# Substitutions in a nanobody against an archaeal Lrp/AsnC protein

The starting design is a 120-residue nanobody (VHH) directed at an Lrp/AsnC ligand binding domain-containing protein from a Thermoplasmatota archaeon.

Starting design: DVQLVESGGGLVQPGGSLRLSCAASGDISGVAAMGWYRQAPGKQRELVATIYSLGSTDYADSVKGRFTISRDNAKNTVYLQMNSLRPEDTAVYYCNARKPRGVGRALEYWGQGTLVTVSS

Target: MKWVENNMINAYMFMNVEPGCSQQTLTRMRRVNQIESVSVVSGDHDLIARVSVDDLERLHDITAEVHCIRGVMKTNTHVISKEINVGK

Numbering runs sequentially along each chain and follows no antibody scheme. All structures and outcomes here are model predictions, so experiments might show something different.

The nanobody sits mainly against target helices. In CDR2, Tyr52 lies against target Arg28, Glu65 and Ile69, and Leu54 against target Asp61, Ile62 and Glu65. Binder Ser56 and Thr57 add hydrogen bonds, while Asp58 forms salt bridges with target Arg28 and Arg31.

Ala32 of CDR1 and Arg98, Pro100 and Ala106 of CDR3 gather around target Ala64, His67 and Cys68. Binder Gly104 hydrogen-bonds to target His67 and Met73, and binder Arg105 pairs with target Glu18. Each mutant is compared with its parent, the best design at that point.

## 1. Leucine 54 to asparagine

Predicted affinity falls when leucine 54 becomes asparagine. The leucine rests against target Asp61, Ile62 and Glu65, whereas the mutant cannot be placed reliably. A shorter, polar side chain probably covers the isoleucine and the carbon stems of the acids less well.

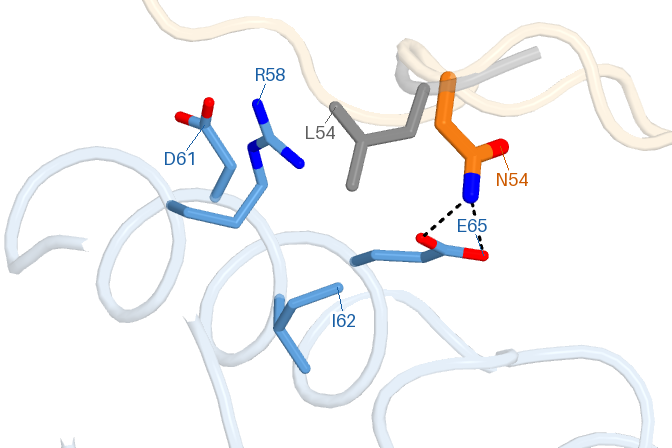
Leucine 54 to asparagine, with the old side chain gray, the new one orange, and target Arg58, Asp61, Ile62 and Glu65 blue. In every panel, a dashed line is a polar contact in that particular model; the discussion ignores those that don't recur across predictions.

## 2. Tyrosine 52 to threonine

Changing tyrosine 52 to threonine is predicted to destabilize the complex severely. The parent's ring spans target Arg28, Glu65 and Ile69, and no dependable binding mode emerges without it. Threonine is probably too short to bridge them.

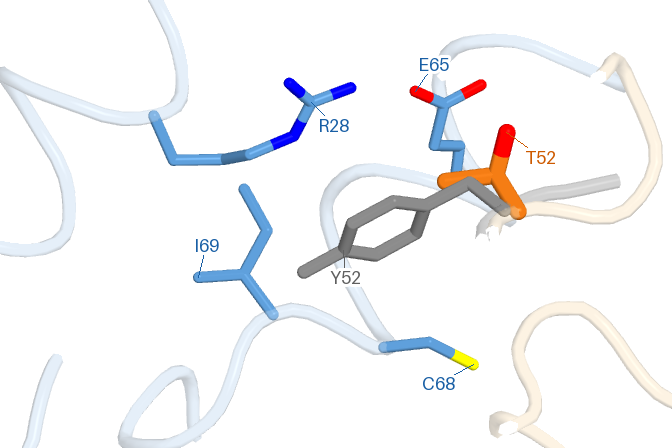
Tyrosine 52 to threonine, overlaid on the parent's pose beside target Arg28, Glu65, Cys68 and Ile69.

## 3. Alanine 106 to serine

With alanine 106 changed to serine, the modelled interface deteriorates sharply. Alanine sits against target Cys68, while the mutant's placement is uncertain. Serine adds only a hydroxyl, so the cost may come from burying a polar group at a nonpolar contact.

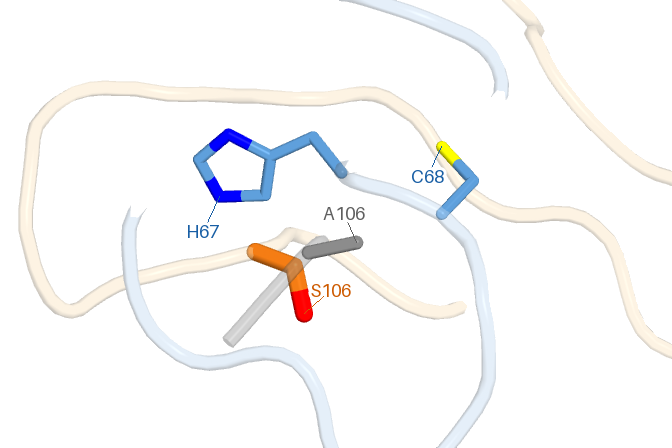
Alanine 106 to serine, superimposed on the parent's pose near target His67 and Cys68.

## 4. Arginine 101 to phenylalanine

The arginine 101 to phenylalanine mutant shows a steep fall in predicted affinity. The arginine only grazes target His67, and the mutant has no trustworthy docking arrangement. That faint contact does not explain so large a loss.

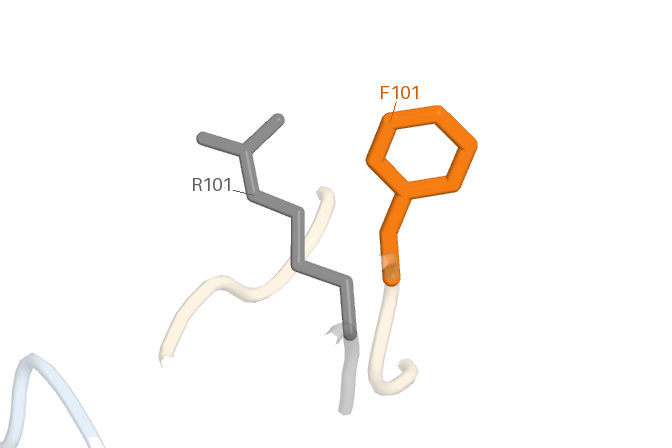
Arginine 101 to phenylalanine, overlaid on the parent's pose, with no target residue near enough to draw.

## 5. Tyrosine 52 to methionine

The modelled interface deteriorates on changing tyrosine 52 to methionine, though less than with threonine. Whether methionine reaches the ring's partners, target Arg28, Glu65 and Ile69, is unresolved. Its flexible chain may supply some of the bulk but lacks a broad, flat face.

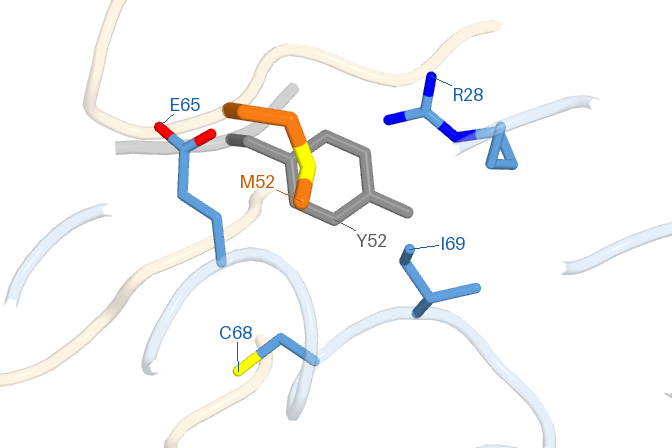
Tyrosine 52 to methionine, with target Arg28, Glu65, Cys68 and Ile69.

## 6. Glycine 102 to serine

Taking glycine 102 to serine is predicted to destabilize the complex. The glycine has only marginal contact with target His67, and the mutant's orientation is unclear. Glycine allows backbone angles that other residues resist, so serine may disturb the CDR3 turn.

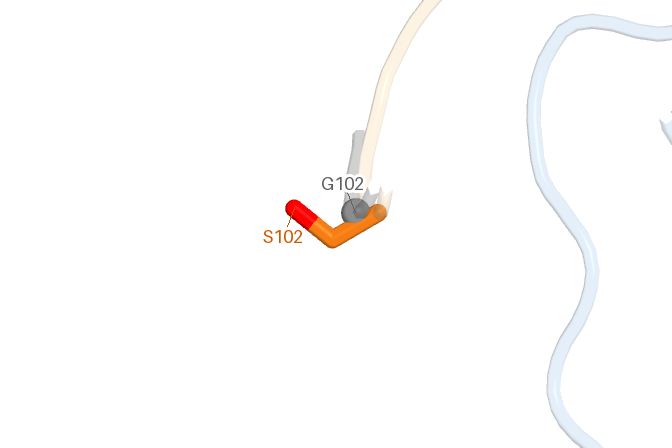
Glycine 102 to serine, with no target residue within drawing range.

## 7. Alanine 33 to serine and tyrosine 52 to phenylalanine

When alanine 33 goes to serine and tyrosine 52 to phenylalanine, predicted affinity falls markedly. In the parent, Ala33 brushes target Cys68 and Tyr52 meets target Arg28, Glu65 and Ile69. The mutant gives no reliable contacts to compare. The hydroxyl added at 33, the one removed at 52, or both could be responsible.

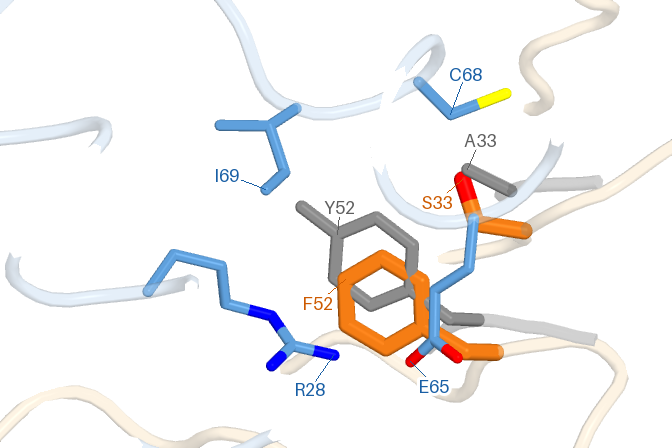
Tyrosine 52 to phenylalanine and alanine 33 to serine, with target Arg28, Glu65, Cys68 and Ile69.

## 8. Alanine 106 to methionine

Alanine 106 to methionine is predicted to destabilize the complex greatly. The parent's methyl group fits against target Cys68, but the model finds no convincing fit for the mutant. Together with the serine result, this suggests a tight space suited to a small, nonpolar residue.

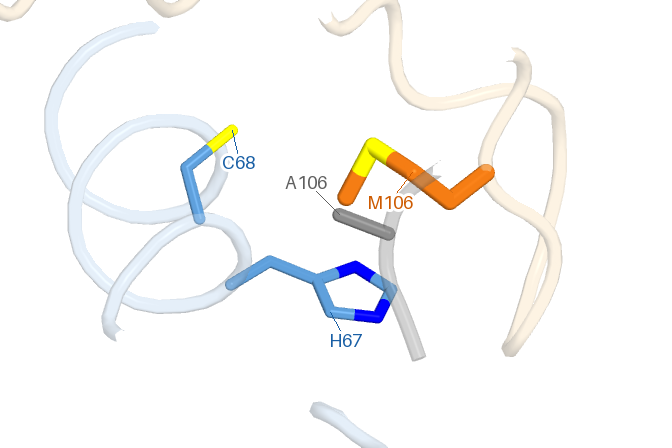
Alanine 106 to methionine, beside target His67 and Cys68.

## 9. Lysine 99 to valine

Predicted affinity falls with the substitution of lysine 99 to valine. Lysine makes only glancing contact with target Cys68, and the mutant's position is poorly defined, so contacts offer little explanation. A branched residue might shift its binder neighbours Arg98 and Pro100.

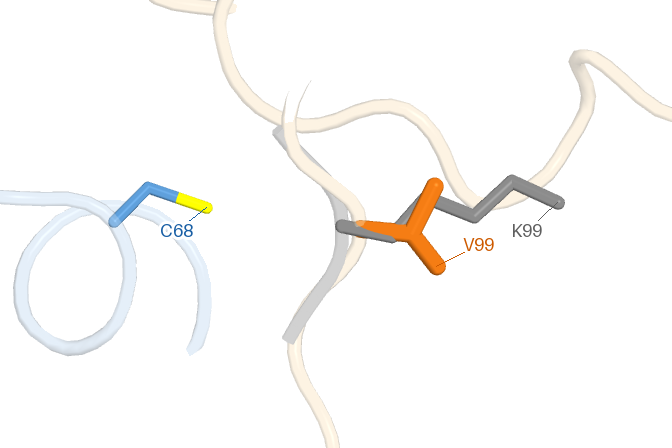
Lysine 99 to valine, near target Cys68.

## 10. Valine 103 to glycine

Predicted affinity rises when valine 103 becomes glycine. Neither residue keeps a persistent contact with the target, and elsewhere binder Asp58 loses its packing against target Arg28, so the contacts do not account for the gain. Glycine may let CDR3 turn with less strain. This mutant replaces the starting design as the parent.

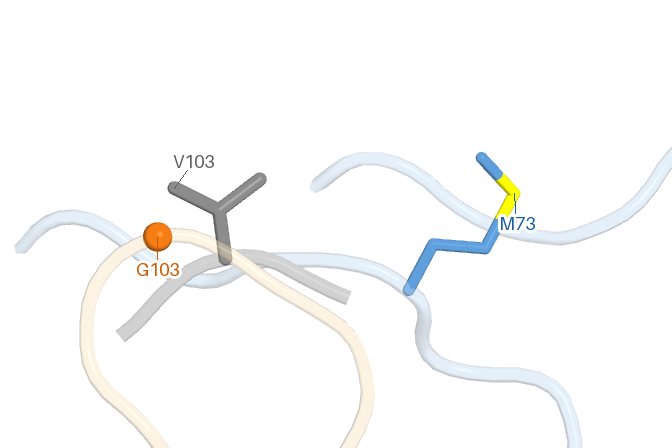
Valine 103 to glycine, near target Met73.

## 11. Tyrosine 52 to lysine

On changing tyrosine 52 to lysine, the modelled interface deteriorates badly. The ring that covers target Arg28, Glu65 and Ile69 is gone, and the binding geometry becomes uncertain. Lysine could in principle pair with the glutamate, but it offers little flat surface and may be repelled by the arginine.

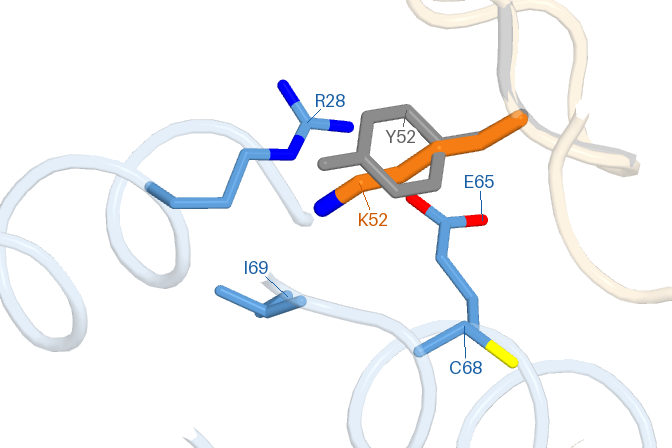
Tyrosine 52 to lysine, laid over the parent's pose with target Arg28, Glu65, Cys68 and Ile69.

## 12. Glutamate 108 to aspartate

Glutamate 108 to aspartate leaves predicted affinity essentially unchanged. Glutamate has no lasting target contact, whereas the shorter aspartate forms a salt bridge with target Arg70. The cost of stripping water from the charges may offset their attraction. The parent keeps Glu108.

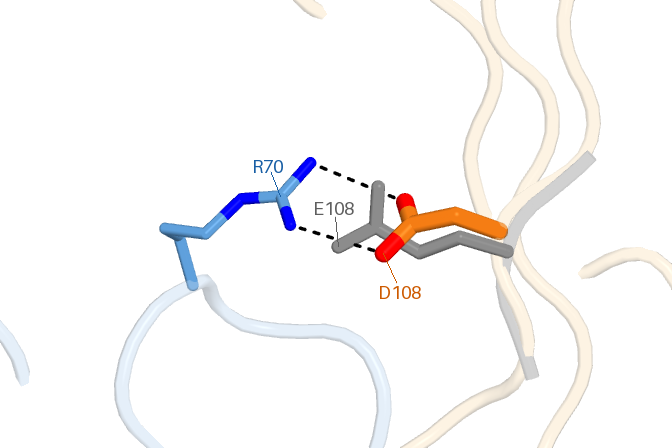
Glutamate 108 to aspartate, with target Arg70.

## 13. Arginine 105 to proline and glutamate 108 to aspartate

Together, arginine 105 to proline and glutamate 108 to aspartate are predicted to stabilize the complex. Binder Arg105 lies against target Glu18 and Met73, with a salt bridge to the former and a backbone hydrogen bond to the latter. Proline keeps only the Met73 packing, while binder Asp108 again pairs with target Arg70.

Since aspartate alone is neutral, the gain seems to need proline, by itself or in concert with Asp108. Its ring may hold the loop in a useful shape, outweighing the lost polar contacts. Both substitutions pass into the new parent.

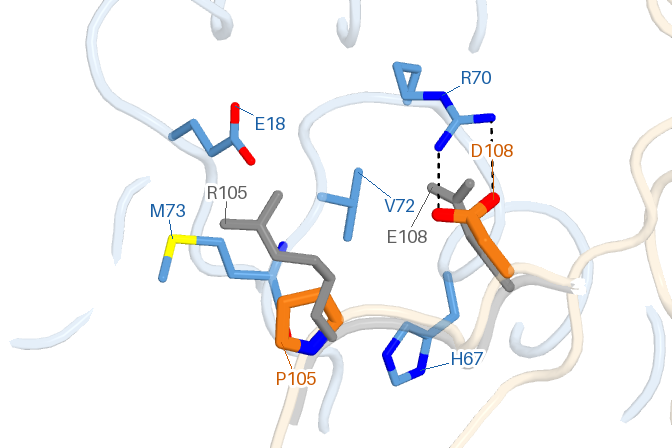
Arginine 105 to proline and glutamate 108 to aspartate, with target Glu18, His67, Arg70, Val72 and Met73.

## 14. Arginine 98 to proline

For arginine 98 to proline, predicted affinity falls steeply. The arginine hydrogen-bonds to the backbone of target Cys68 and lies along target Cys68 and Arg70, despite the latter's like charge. The mutant cannot be docked with any certainty. Proline lacks the reach and the hydrogen-bond donors, and may also distort the base of CDR3.

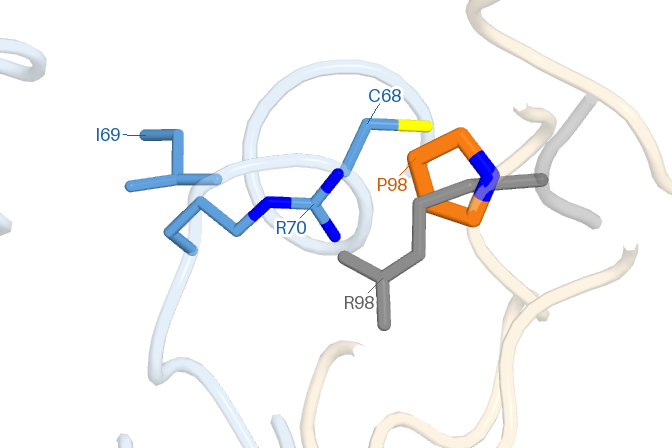
Arginine 98 to proline, with target Cys68, Ile69 and Arg70.

## 15. Proline 100 to leucine

The modelled interface deteriorates greatly when proline 100 becomes leucine. Proline nestles against target Ala64, His67 and Cys68, while the mutant's contacts remain undetermined. Leucine probably crowds this helix surface and removes a useful backbone constraint.

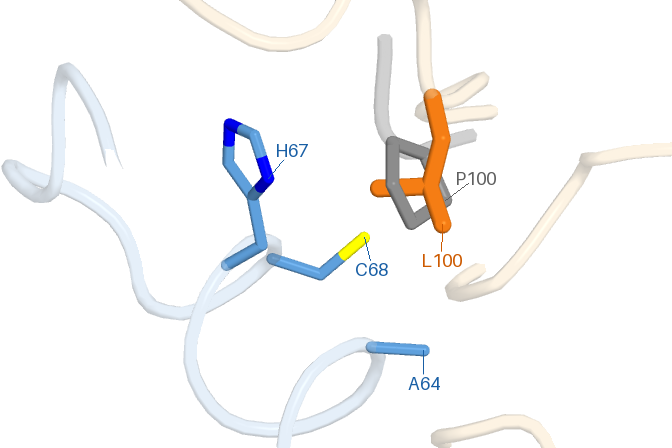
Proline 100 to leucine, with target Ala64, His67 and Cys68.

## 16. Arginine 98 to lysine

Changing arginine 98 to lysine is predicted to destabilize the complex. Lysine still touches target Cys68 but loses the hydrogen bond to its backbone and the packing with target Arg70. Binder Tyr37 and Asp108 also lose their polar links to that arginine, and Cys68 packing shifts from binder Ala32 to Ala33. Charge alone seems insufficient: the flat guanidinium group of Arg98 may organize this whole patch.

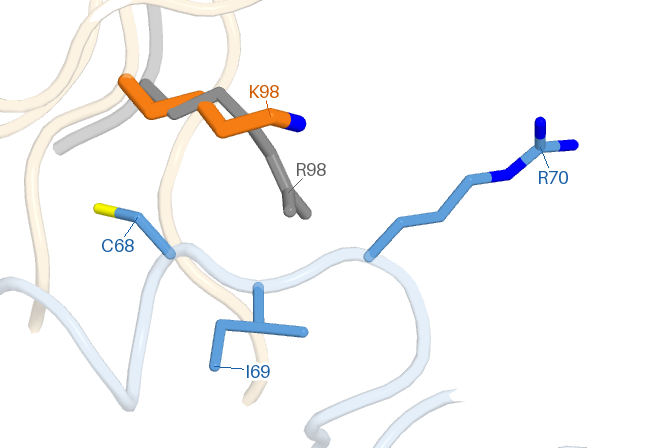
Arginine 98 to lysine, beside target Cys68, Ile69 and Arg70.

## 17. Tyrosine 52 to tryptophan

With tyrosine 52 changed to tryptophan, predicted affinity rises sharply. The indole retains contact with target Arg28, Glu65 and Ile69 and extends to Cys68. Target Glu65 loses its hydrogen bond to binder Ser56 but gains bonds to the backbone and side chain of binder Ser53, along with packing from Ala32. The larger ring appears to fill the site better and reseat its neighbours around the glutamate. This mutant becomes the parent.

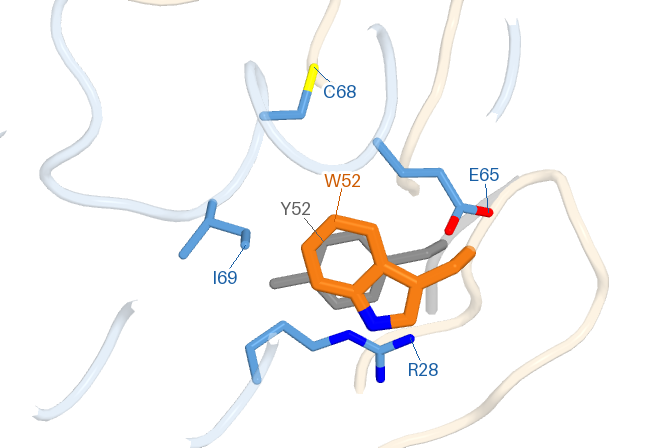
Tyrosine 52 to tryptophan, with target Arg28, Glu65, Cys68 and Ile69.

## 18. Alanine 33 to leucine and arginine 101 to glycine

Combining alanine 33 to leucine with arginine 101 to glycine makes the modelled interface deteriorate. Leucine turns a slight touch on target Cys68 into fuller packing, but glycine loses the backbone hydrogen bond that Arg101 makes to target His67 in this parent. Binder Pro105 and Ala106 also lose their packing with target Met73 and His67, respectively. CDR3 may be loosened by glycine or displaced by leucine, and neither substitution is kept.

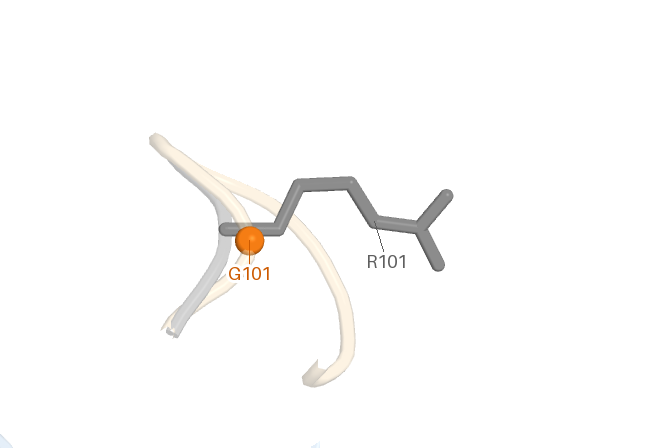
Arginine 101 to glycine, with no target residue close enough to show.

## The final design and what the target favors

The best design is mutant 17, whose predicted affinity is far above that of the start and whose interface is modelled with confidence. It carries tyrosine 52 to tryptophan, valine 103 to glycine, arginine 105 to proline and glutamate 108 to aspartate.

Final design: DVQLVESGGGLVQPGGSLRLSCAASGDISGVAAMGWYRQAPGKQRELVATIWSLGSTDYADSVKGRFTISRDNAKNTVYLQMNSLRPEDTAVYYCNARKPRGGGPALDYWGQGTLVTVSS

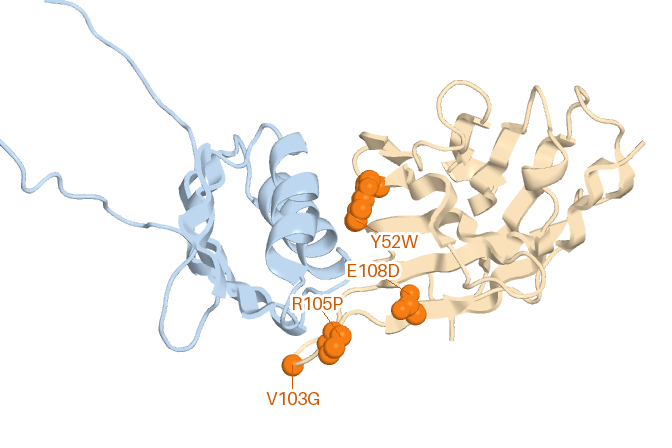
The whole final complex, with the target pale blue, the binder pale orange and the side chains that differ from the start as orange spheres.

The predictions favor a binder that closely covers the target helix bearing Glu65, His67 and Cys68. In CDR2 they prefer the broad ring of tryptophan at 52 and a nonpolar leucine at 54. Polar contacts border these, from binder Ser53 to target Glu65 and from binder Asp58 to target Arg28 and Arg31.

In CDR3 they favor arginine at 98, compact proline at 100 and small, nonpolar alanine at 106, all around target Cys68. Glycine at 103 helps, as does proline at 105 alongside aspartate at 108, probably in part through loop shape. Binder Tyr37, Asn96 and Asp108 engage target Arg70, although adding the salt bridge alone brings no predicted gain.

The predictions argue against nonaromatic side chains at binder position 52, polar replacements at 54 or 106, extra bulk at 100 or 106, and even lysine in place of Arg98. They also favor keeping Lys99, Arg101 and Gly102, where the substitutions tried are costly despite little initial contact with the target.